# Shaping a minibinder against Universal stress protein E

How can a small protein cover greasy side chains without stranding the charged ones beside them? Burying hydrocarbon is favorable, but a charge stripped of water needs a partner. The site on Universal stress protein E from Enterobacterales mixes both kinds of chemistry across helices, strands and loops.

The target sequence is: MAMYQNMLVVIDPNQDDQPALRRAVYLHQRIGGKIKAFLPIYDFSYEMTTLLSPDERTAMRQGVISQRTAWIHEQAKYYLNAGVPIEIKVVWHNRPFEAIIQEVISGGHDLVLKMAHQHDRLEAGDFYANGLASVTQMPKPGVDGERPVVAGRRQGAGGGESRQ

The starting binder, 88 residues long, is: MKRRVIIYESDLEEKTVEFLKEIKKLNLENFSEEDLKEFGEKLKKIFSKKEKIILKYEKSPSGIPALIILIKNEKGEIILKAIIFLEN

This is the structural model for those sequences.
């Protein structure tokens, strides 16, 4: 079976420029495949308000999902017009990593593309908290050729420092 | 039902295809320390000599293997992060 034919691109909600999507399109042009542009969103204040009925809350969620879907479509419009097979999916989910894993499983994705941020905590340990293997985080830059076996540290998501 | 899931974070456009081709060749189910060293040497051919390559291979308590790849520039900035694992 050909690999990398079912790509999941995690959209960054905080900026219009989407390098991960650009990378997926680059790969599509070279090796083929289809792309799902995926954005899990959640607004805690909307979920905790007592001012809205359940029906009003549902309608508000659908409106936000529709707005974000249109926004992603705008970021992808030239790729779509060029015939790149991009599906857009926005889901309401309070745990972004869990949403990504659930989407990988349900959508059968074999490649996930996401922006590289020094503060991102998308690690194997996070995936093993949702059914994947544990891993030791690498905290020090520039350690040349060293395999990361950290004596006295436990495997898991709790071994690293998180920054915003 | 086993499939390879790769989480890839990089902006190195011209190296992505070569990198993914080498990942395709791996057998993570029987991945030895020698295989890890050999793979690291292949990555050195793809990336410049000035870039630092950090590899880690682990199995979960349930036996699911994962390979973590971290590549840093001379300043210690992450330019590529990949996590490759098999999902049952």
């Amino acid at each position: 079976m050909a690999m990398y034919q079912n790509m999941l691109v995690v959209i960054d909600p905080n900026q219009d420029d989407q390098p991960a999507l650009r990378r997926a399109v680059y790969l599509h042009q070279r090796i083929g495949g289809k792309i799902k542009a995926f954005l899990p969103i959640y607004d805690f204040s909307y979920e905790m308000t007592t001012l809205l009925s359940p029906d009003e809350r549902t309608a508000m969620r659908q409106g936000v999902i529709s707005q974000r879907t249109a926004w992603i479509h705008e970021q992808a419009k030239y790729y779509l017009n060029a015939g790149v097979p991009i599906e857009i999916k926005v889901v309401w989910h309070n745990r972004p990593f869990e949403a990504i894993i659930q989407e990988v499983i349900s959508g059968g994705h074999d490649l996930v593309l996401k922006m590289a941020h020094q503060h991102d905590r998308l690690e194997a340990g996070d995936f093993y908290a949702n059914g994947l293997a544990s891993v030791t985080q690498m905290p020090k830059p520039g350690v040349d050729g060293e395999r990361p076996v950290v004596a006295g540290r436990r495997q898991g998501a709790g071994g690293g420092e998180s920054r915003q | 039902m086993k499939r390879r899931v790769i989480i890839y974070e990089s902006d190195l456009e011209e190296k992505t295809v070569e990198f993914l081709k080498e990942i395709k060749k791996l057998n993570l189910e029987n991945f030895s320390e020698e295989d890890l060293k050999e793979f690291g040497e292949k990555l050195k051919k793809i990336f410049s000599k000035k870039e630092k390559i950090i590899l880690k291979y682990e199995k979960s308590p349930s036996g699911i293997p994962a390979l973590i790849i971290l590549i840093k520039n001379e300043k210690g900035e992450i330019i590529l992060k990949a996590i490759i694992f098999l999902e049952n």

Every structure here is computed, and every verdict on binding rests on a prediction rather than a measurement. All mutations are in the binder. Each mutant is built from, and compared with, the reference, meaning the best design so far. Most also settle into a shifted position on the target, so contacts can change far from a mutation.

## The first and fourth strands

What happens when the starting design receives Tyr8Trp and Glu33Gln? The mutant ranks about level with it, and the start remains the reference. In the first strand, Tyr8 only grazes the target's Lys114, whereas Trp8 forms a backbone hydrogen bond with it. Such a bond needs no particular side chain, and it brings no evident gain here. Position 33, in the second helix, has no steady target contact either way.

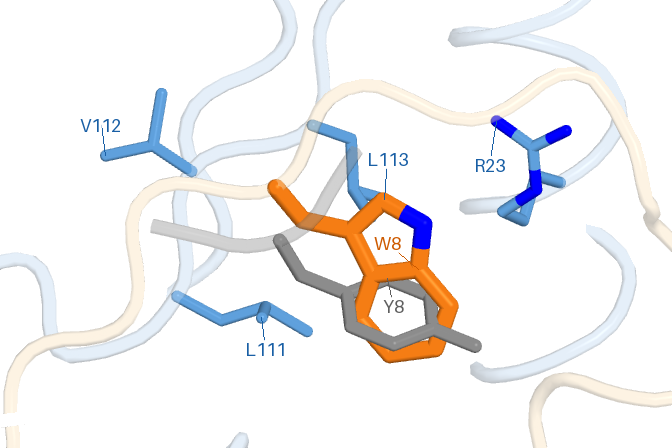
Tyr8Trp near the target's Arg23, Leu111, Val112 and Leu113, with the old side chain gray, the new one orange and target residues blue. Here and below, any dashes link polar atoms that lie close in one sampled model; only those that persist from model to model count as bonds in the text.

How do Ile78Val, Lys81Asn and Glu87Ile fare together? This mutant scores far above the reference and replaces it. Val78, in a loop, gives up a backbone hydrogen bond to the target's Gln118. In the fourth strand, Asn81 bonds to the backbone of the target's Arg121, where Lys81 reached Leu122. Ile87 lightly touches the target's Val104 and Ile105, hydrophobic neighbors that plausibly suit it better than glutamate. The binder's Ile6 also gains a backbone bond with the target's Asp110, and Glu9 a salt bridge with Lys114. No single mutation can claim the gain.

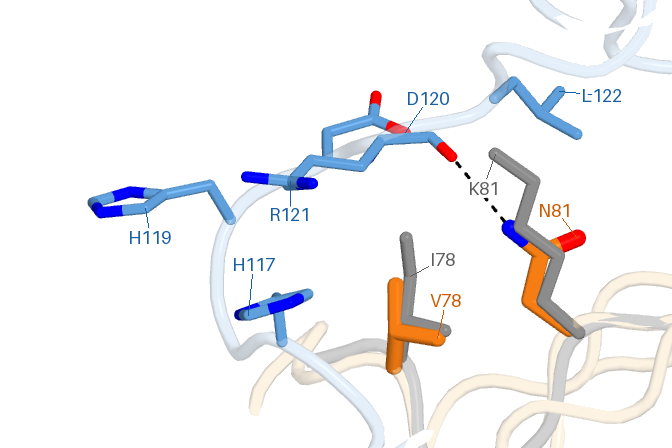
Lys81Asn and Ile78Val beside the target's His117, His119, Asp120, Arg121 and Leu122, with the old binder overlaid on the new pose.

What follows from Tyr8Gln with Leu12Val? The pair ranks lower and is dropped. In this reference, Tyr8 lies against the target's Arg23 and Leu113 and pairs its backbone with Val112 and Lys114, while Gln8 simply rests on Ala116. In the following loop, Val12 loses the backbone hydrogen bond that Leu12 makes to the target's Arg23. Loosening this stretch may explain the decline.

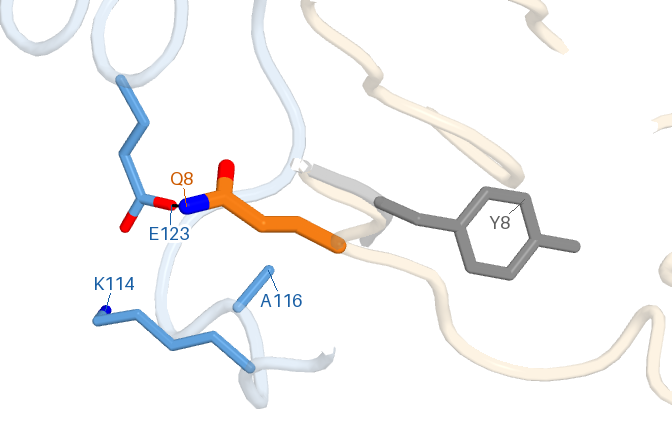
Tyr8Gln with the target's Lys114, Ala116 and Glu123, the old binder overlaid on the new pose.

## Along the paired strands

Where do Arg3Lys and Arg4Val, early in the first strand, leave the design? It is expected to be a stronger binder and becomes the reference. Arg3 hydrogen-bonds to the backbone of the target's Val104 and His109, whereas Lys3 leans on Met3. Val4 nestles against the target's Val104 and Asp110, where Arg4 makes only glancing contacts. The binder's Val5 takes over from Ile6 in pairing with the target's Asp110, suggesting that the strand slides along its partner. Valine favors strands and may suit this alignment.

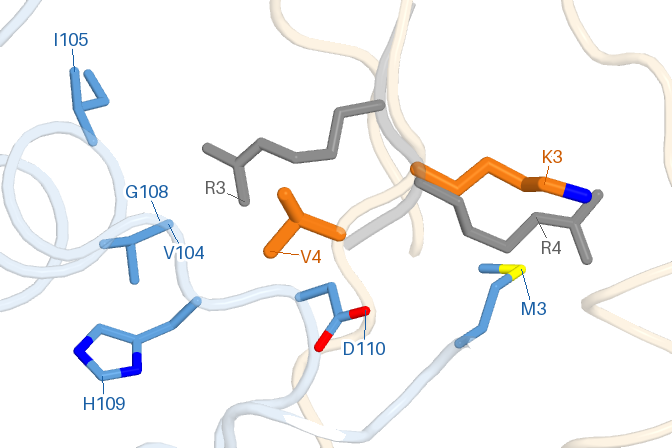
Arg3Lys and Arg4Val among the target's Met3, Val104, Ile105, Gly108, His109 and Asp110.

What is the effect of Ile7Lys and Glu13Gln? The mutant underperforms badly in silico and is discarded. Ile7 covers the target's Leu111 and makes backbone bonds with Val112 and Lys114. Lys7 keeps only a faint contact with the target's Lys114, so a charge in this hydrophobic spot probably disrupts the pairing. Loop residue 13, meanwhile, trades contact with the target's Tyr26 for a backbone bond to Arg23.

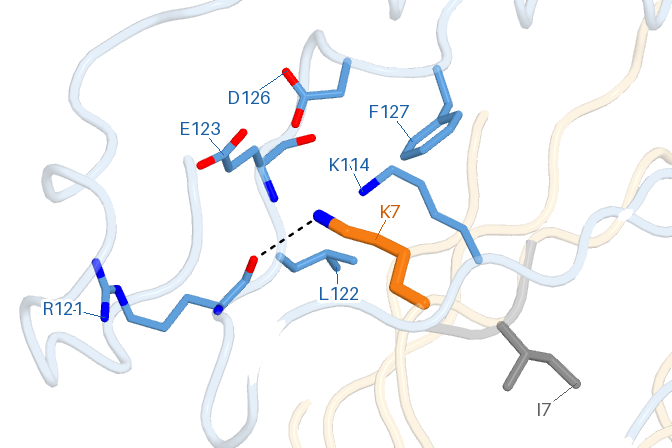
Ile7Lys with the target's Lys114, Arg121, Leu122, Glu123 and Phe127, the old binder overlaid on the new pose.

How does Tyr8Gln do when combined with Ile23Val? The mutant ranks higher, and both mutations are kept. Here Tyr8 lies against the target's Lys114 and Phe127 and bonds to the backbone of Ala116. Gln8 keeps that bond, contacts Arg121 and Leu122, and hydrogen-bonds to the Leu122 backbone, as its amide is well equipped to do. Position 23, in the first helix, brushes the target's Tyr4 before and after. Since Tyr8Gln earlier belonged to a lower-ranked mutant, its value may depend on the strand's alignment or the accompanying mutation.

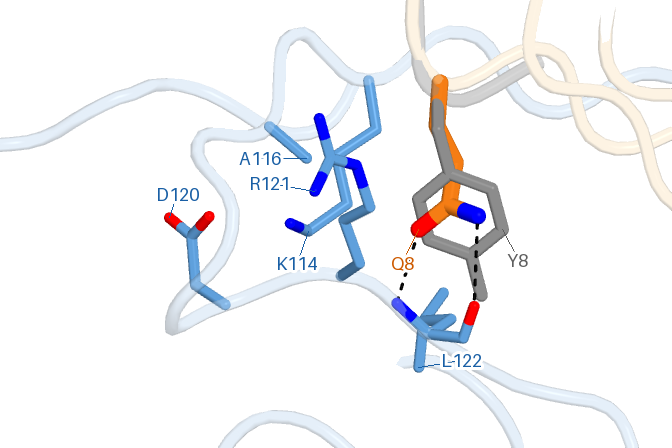
Tyr8Gln near the target's Lys114, Ala116, Asp120, Arg121 and Leu122, with the old binder overlaid on the new pose.

## Around the second strand

What comes of Glu33Tyr, Ile54Phe and Pro61Ile? The mutant scores about the same, so the reference stands. Position 33 still has no steady partner, and Phe54, in the second strand, loses a faint contact with the target's Pro148. Loop residue 61 moves from the target's Met138 to Ser134 and Thr136, apparently an even exchange.

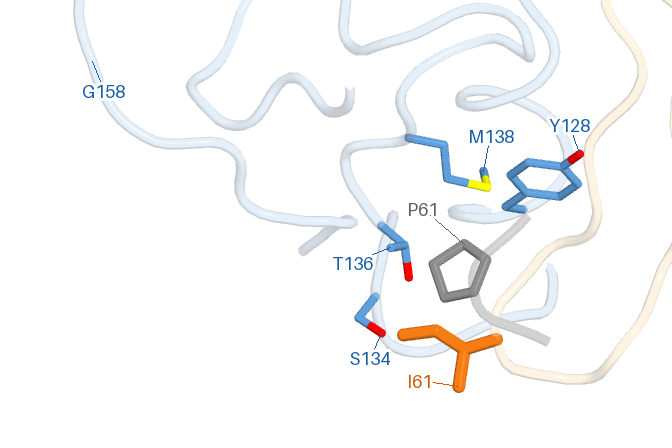
Pro61Ile with the target's Tyr128, Ser134, Thr136, Met138 and Gly158.

And what of Leu36Glu, Ser60Tyr and Pro61Leu? The ranking is essentially unchanged, and none is kept. Glu36, in the second helix, leaves the target's Glu146, and Leu61 leaves Met138. Tyr60, in the second strand, meets the target's Ala129, where serine met Tyr128. The binder's Ile6 and Ile83 pick up that tyrosine, while Gln8 lets go of the target's Leu122, so gains and losses may cancel.

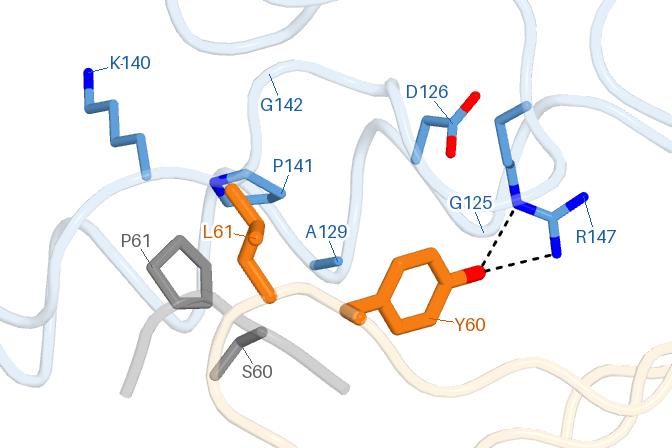
Ser60Tyr and Pro61Leu near the target's Gly125, Asp126, Ala129, Lys140, Pro141 and Arg147.

How does the design respond to Val4Arg and Lys56Leu? It is expected to be a much weaker binder, and both are rejected. Arg4 still touches the target's Val104 but loses Asp110, despite their opposite charges. Leu56, in the second strand, loses lysine's slight contacts with the target's Asp144 and Arg154, and the binder's Ile83 parts from Glu123. The result fits a preference for a compact residue at position 4, though Lys56Leu may contribute.

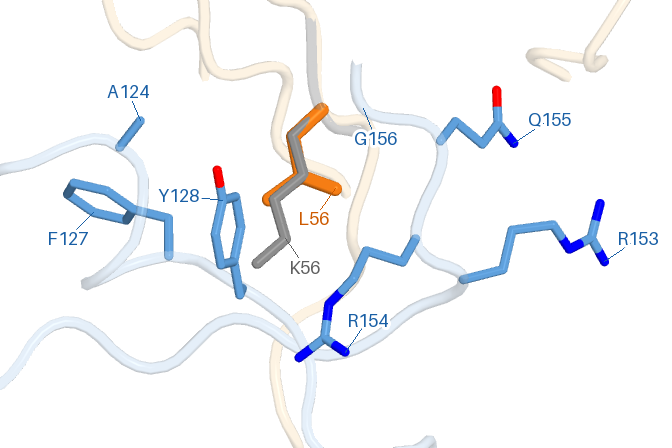
Lys56Leu with the target's Ala124, Phe127, Tyr128, Arg153 and Arg154, the old binder overlaid on the new pose.

## The first strand and the helices

What do Val5Ile, Thr16Gln and Lys44Arg produce? The mutant ranks far lower and is set aside. Ile5 retains valine's packing with the target's Tyr4 and Leu111 and its backbone bonds with Asp110 and Val112. Gln16, in the first helix, still meets the target's Leu27, and position 44, in the second, has no steady contact. These sites do not explain the drop. Elsewhere, the binder's Gln8 loses its bond with the target's Ala116 and Glu9 its salt bridge with Arg121, although Glu14 gains one with Arg30.

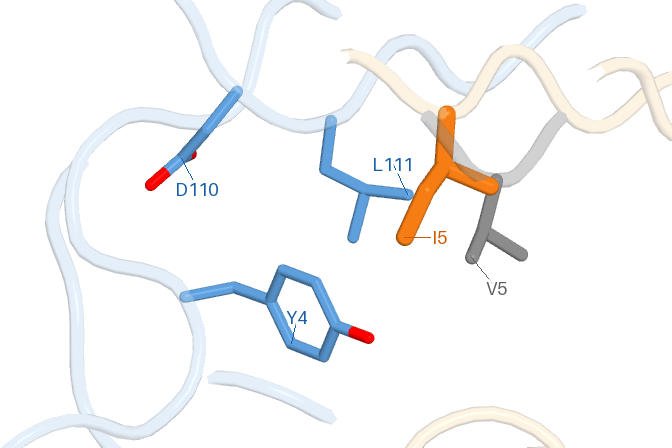
Val5Ile beside the target's Tyr4, Asp110 and Leu111.

Where does the pair Val4Phe and Gln8Glu land? It scores far below the reference, which stays. Phe4, like arginine, keeps the target's Val104 but loses Asp110. Glu8 gains a salt bridge with the target's Lys114, yet forfeits the hydrogen bonds to Ala116 and Leu122. Unlike glutamine, its charged side chain cannot donate a hydrogen bond. The binder's Phe85 also leaves the target's Phe127. Either mutation could be responsible.

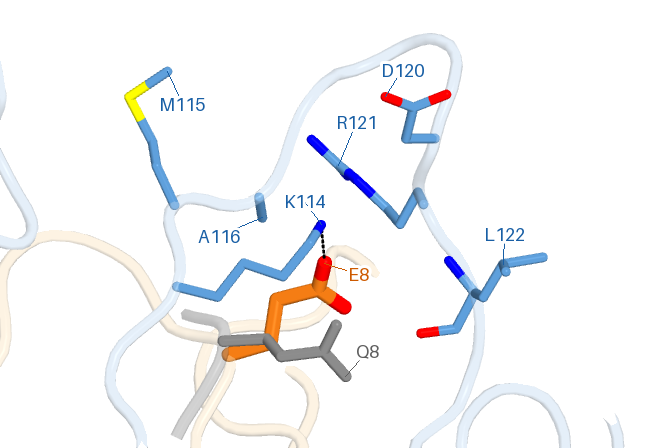
Gln8Glu among the target's Lys114, Met115, Ala116, Asp120, Arg121 and Leu122.

What about Val23Leu, Glu33Asp and Ser62Phe? In silico this mutant underperforms by a wide margin, and it is not retained. Leu23 skims the target's Tyr4 just as valine does, while position 33 and loop position 62 lack steady contacts throughout. The effect may be indirect, since the binder's Lys3, Val4 and Val5 lose their packing against the target's Met3, Val104 and Tyr4, respectively.

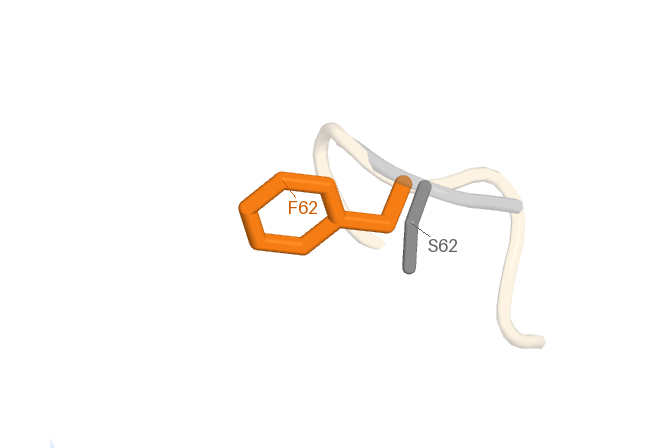
Ser62Phe, with the old binder overlaid on the new pose and no target residue close enough to be drawn.

## The strand core and its charged rim

How do Ile7Leu, Glu14Asp, Leu36Lys and Leu70Glu perform as a set? The mutant outperforms the reference in silico and takes its place. Leu7 preserves isoleucine's packing with the target's Leu111 and Leu113, along with its backbone pairing. In the first helix, Asp14 turns a light touch on the target's Tyr26 into hydrogen bonding and adds a salt bridge with Arg30. Lys36 leaves the target's Glu146. Glu70, in the third strand, pairs with the target's Arg121, where leucine only grazed Arg153. The binder's Glu9 switches from that Arg121 to the target's Arg23, joined by Asp11. Matching acids to arginines plausibly helps, even as Gln8 loses hydrogen bonds.

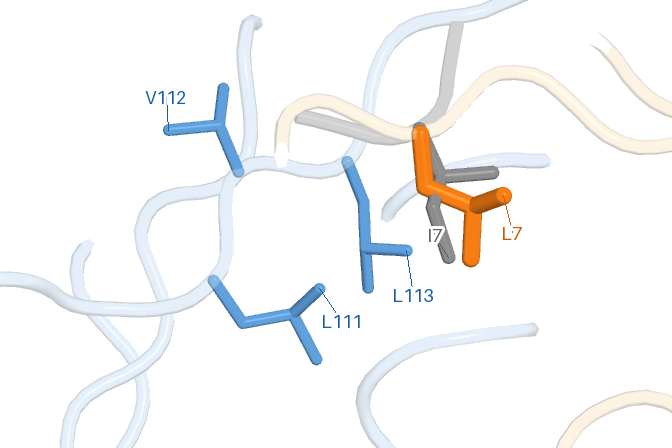
Ile7Leu against the target's Leu111, Val112 and Leu113.

What results from Val23Met and Ala82Pro? The design ranks lower, and neither is kept. Met23 remains in slight contact with the target's Tyr4, while Pro82 loses alanine's light touch on Leu122. Proline lacks a backbone NH and may distort the fourth strand. The binder's Asp14 also loses its backbone bond to the target's Tyr26.

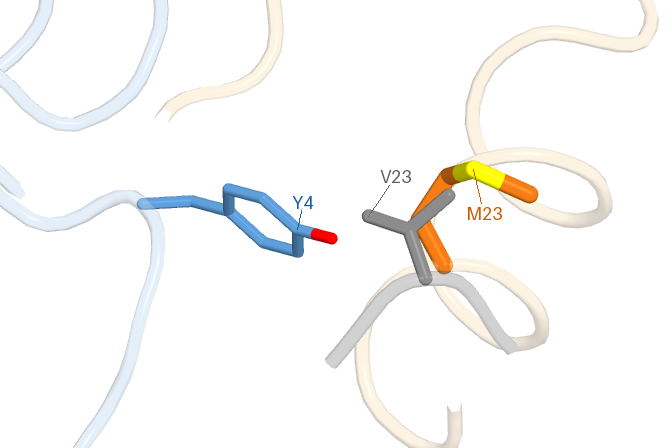
Val23Met near the target's Tyr4.

How does the combination of Glu9Lys and Asn81Glu compare? It is expected to be a weaker binder, so the reference holds. Lys9, in the first strand, gives up glutamate's salt bridge with the target's Arg23, which would tend to repel it. Glu81 gains a salt bridge with the target's Arg121 but loses asparagine's packing and hydrogen bond with Leu122. The new charge pair seems not to cover these losses.

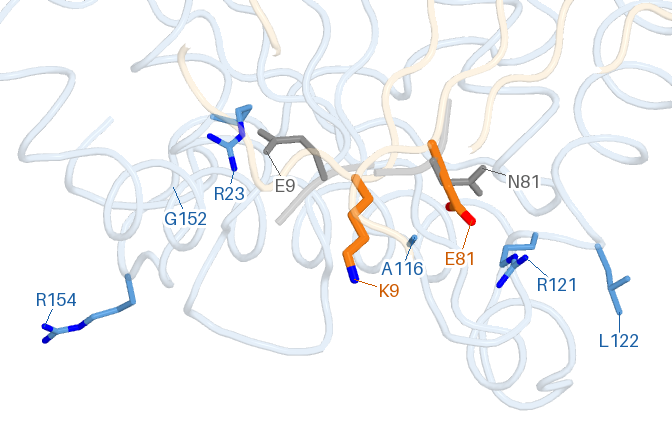
Asn81Glu and Glu9Lys with the target's Arg23, Ala116, Arg121, Leu122 and Arg154.

What do Leu7Ile and Ile87Asn bring? The mutant scores far below the reference and is dropped. Ile7 keeps its backbone pairing and the target's Leu111 but loses Leu113. Asn87 drifts from the target's Val104 and Ile105 toward Leu132, and the binder's Lys3 and Val4 lose contacts too. Because isoleucine serves at position 7 in earlier references, the polar residue at 87 is a reasonable suspect, though its contacts are slight and its effect is not isolated.

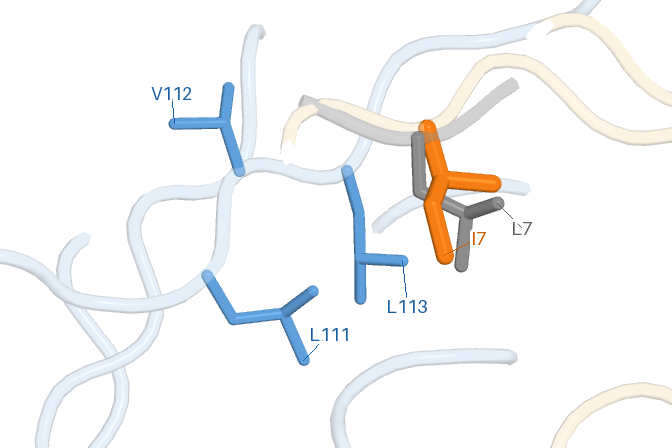
Leu7Ile beside the target's Leu111, Val112 and Leu113.

## The whole interface

The best design is the reference formed by adding Ile7Leu, Glu14Asp, Leu36Lys and Leu70Glu. It also carries Arg3Lys, Arg4Val, Tyr8Gln, Ile23Val, Ile78Val, Lys81Asn and Glu87Ile. It ranks far above the start, and its interface is predicted with confidence.

Its sequence is: MKKVVILQESDLEDKTVEFLKEVKKLNLENFSEEDKKEFGEKLKKIFSKKEKIILKYEKSPSGIPALIIEIKNEKGEVILNAIIFLIN

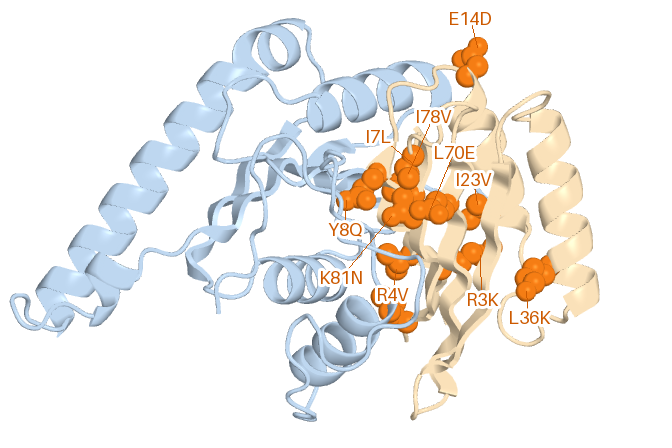
The final complex, with the target pale blue, the binder pale orange and side chains that differ from the start shown as orange spheres.

The predictions favor a binder strand paired with the target's backbone at Asp110, Val112 and Lys114. That strand does best with compact valine at position 4 and aliphatic residues at 5 to 7, covering the target's Val104 and Leu111 to Leu113. The binder's Leu20 extends this cover over the target's Tyr4 and Leu27, while Ile83 and Phe85 meet Leu122 and Phe127.

Around this core, the predictions favor acids at binder positions 9, 11, 14 and 70, facing the target's Arg23, Arg30 and Arg121. They also favor neutral amides near the target's Leu122, at position 81 and, in this alignment, position 8, along with a hydrophobic residue at 87.

Because mutations always come in groups, the cautions are inferences. The predictions argue against long or bulky side chains at binder position 4, lysine at 7 or 9, proline at 82, and giving up hydrogen bonds at 8 or 81 for a salt bridge.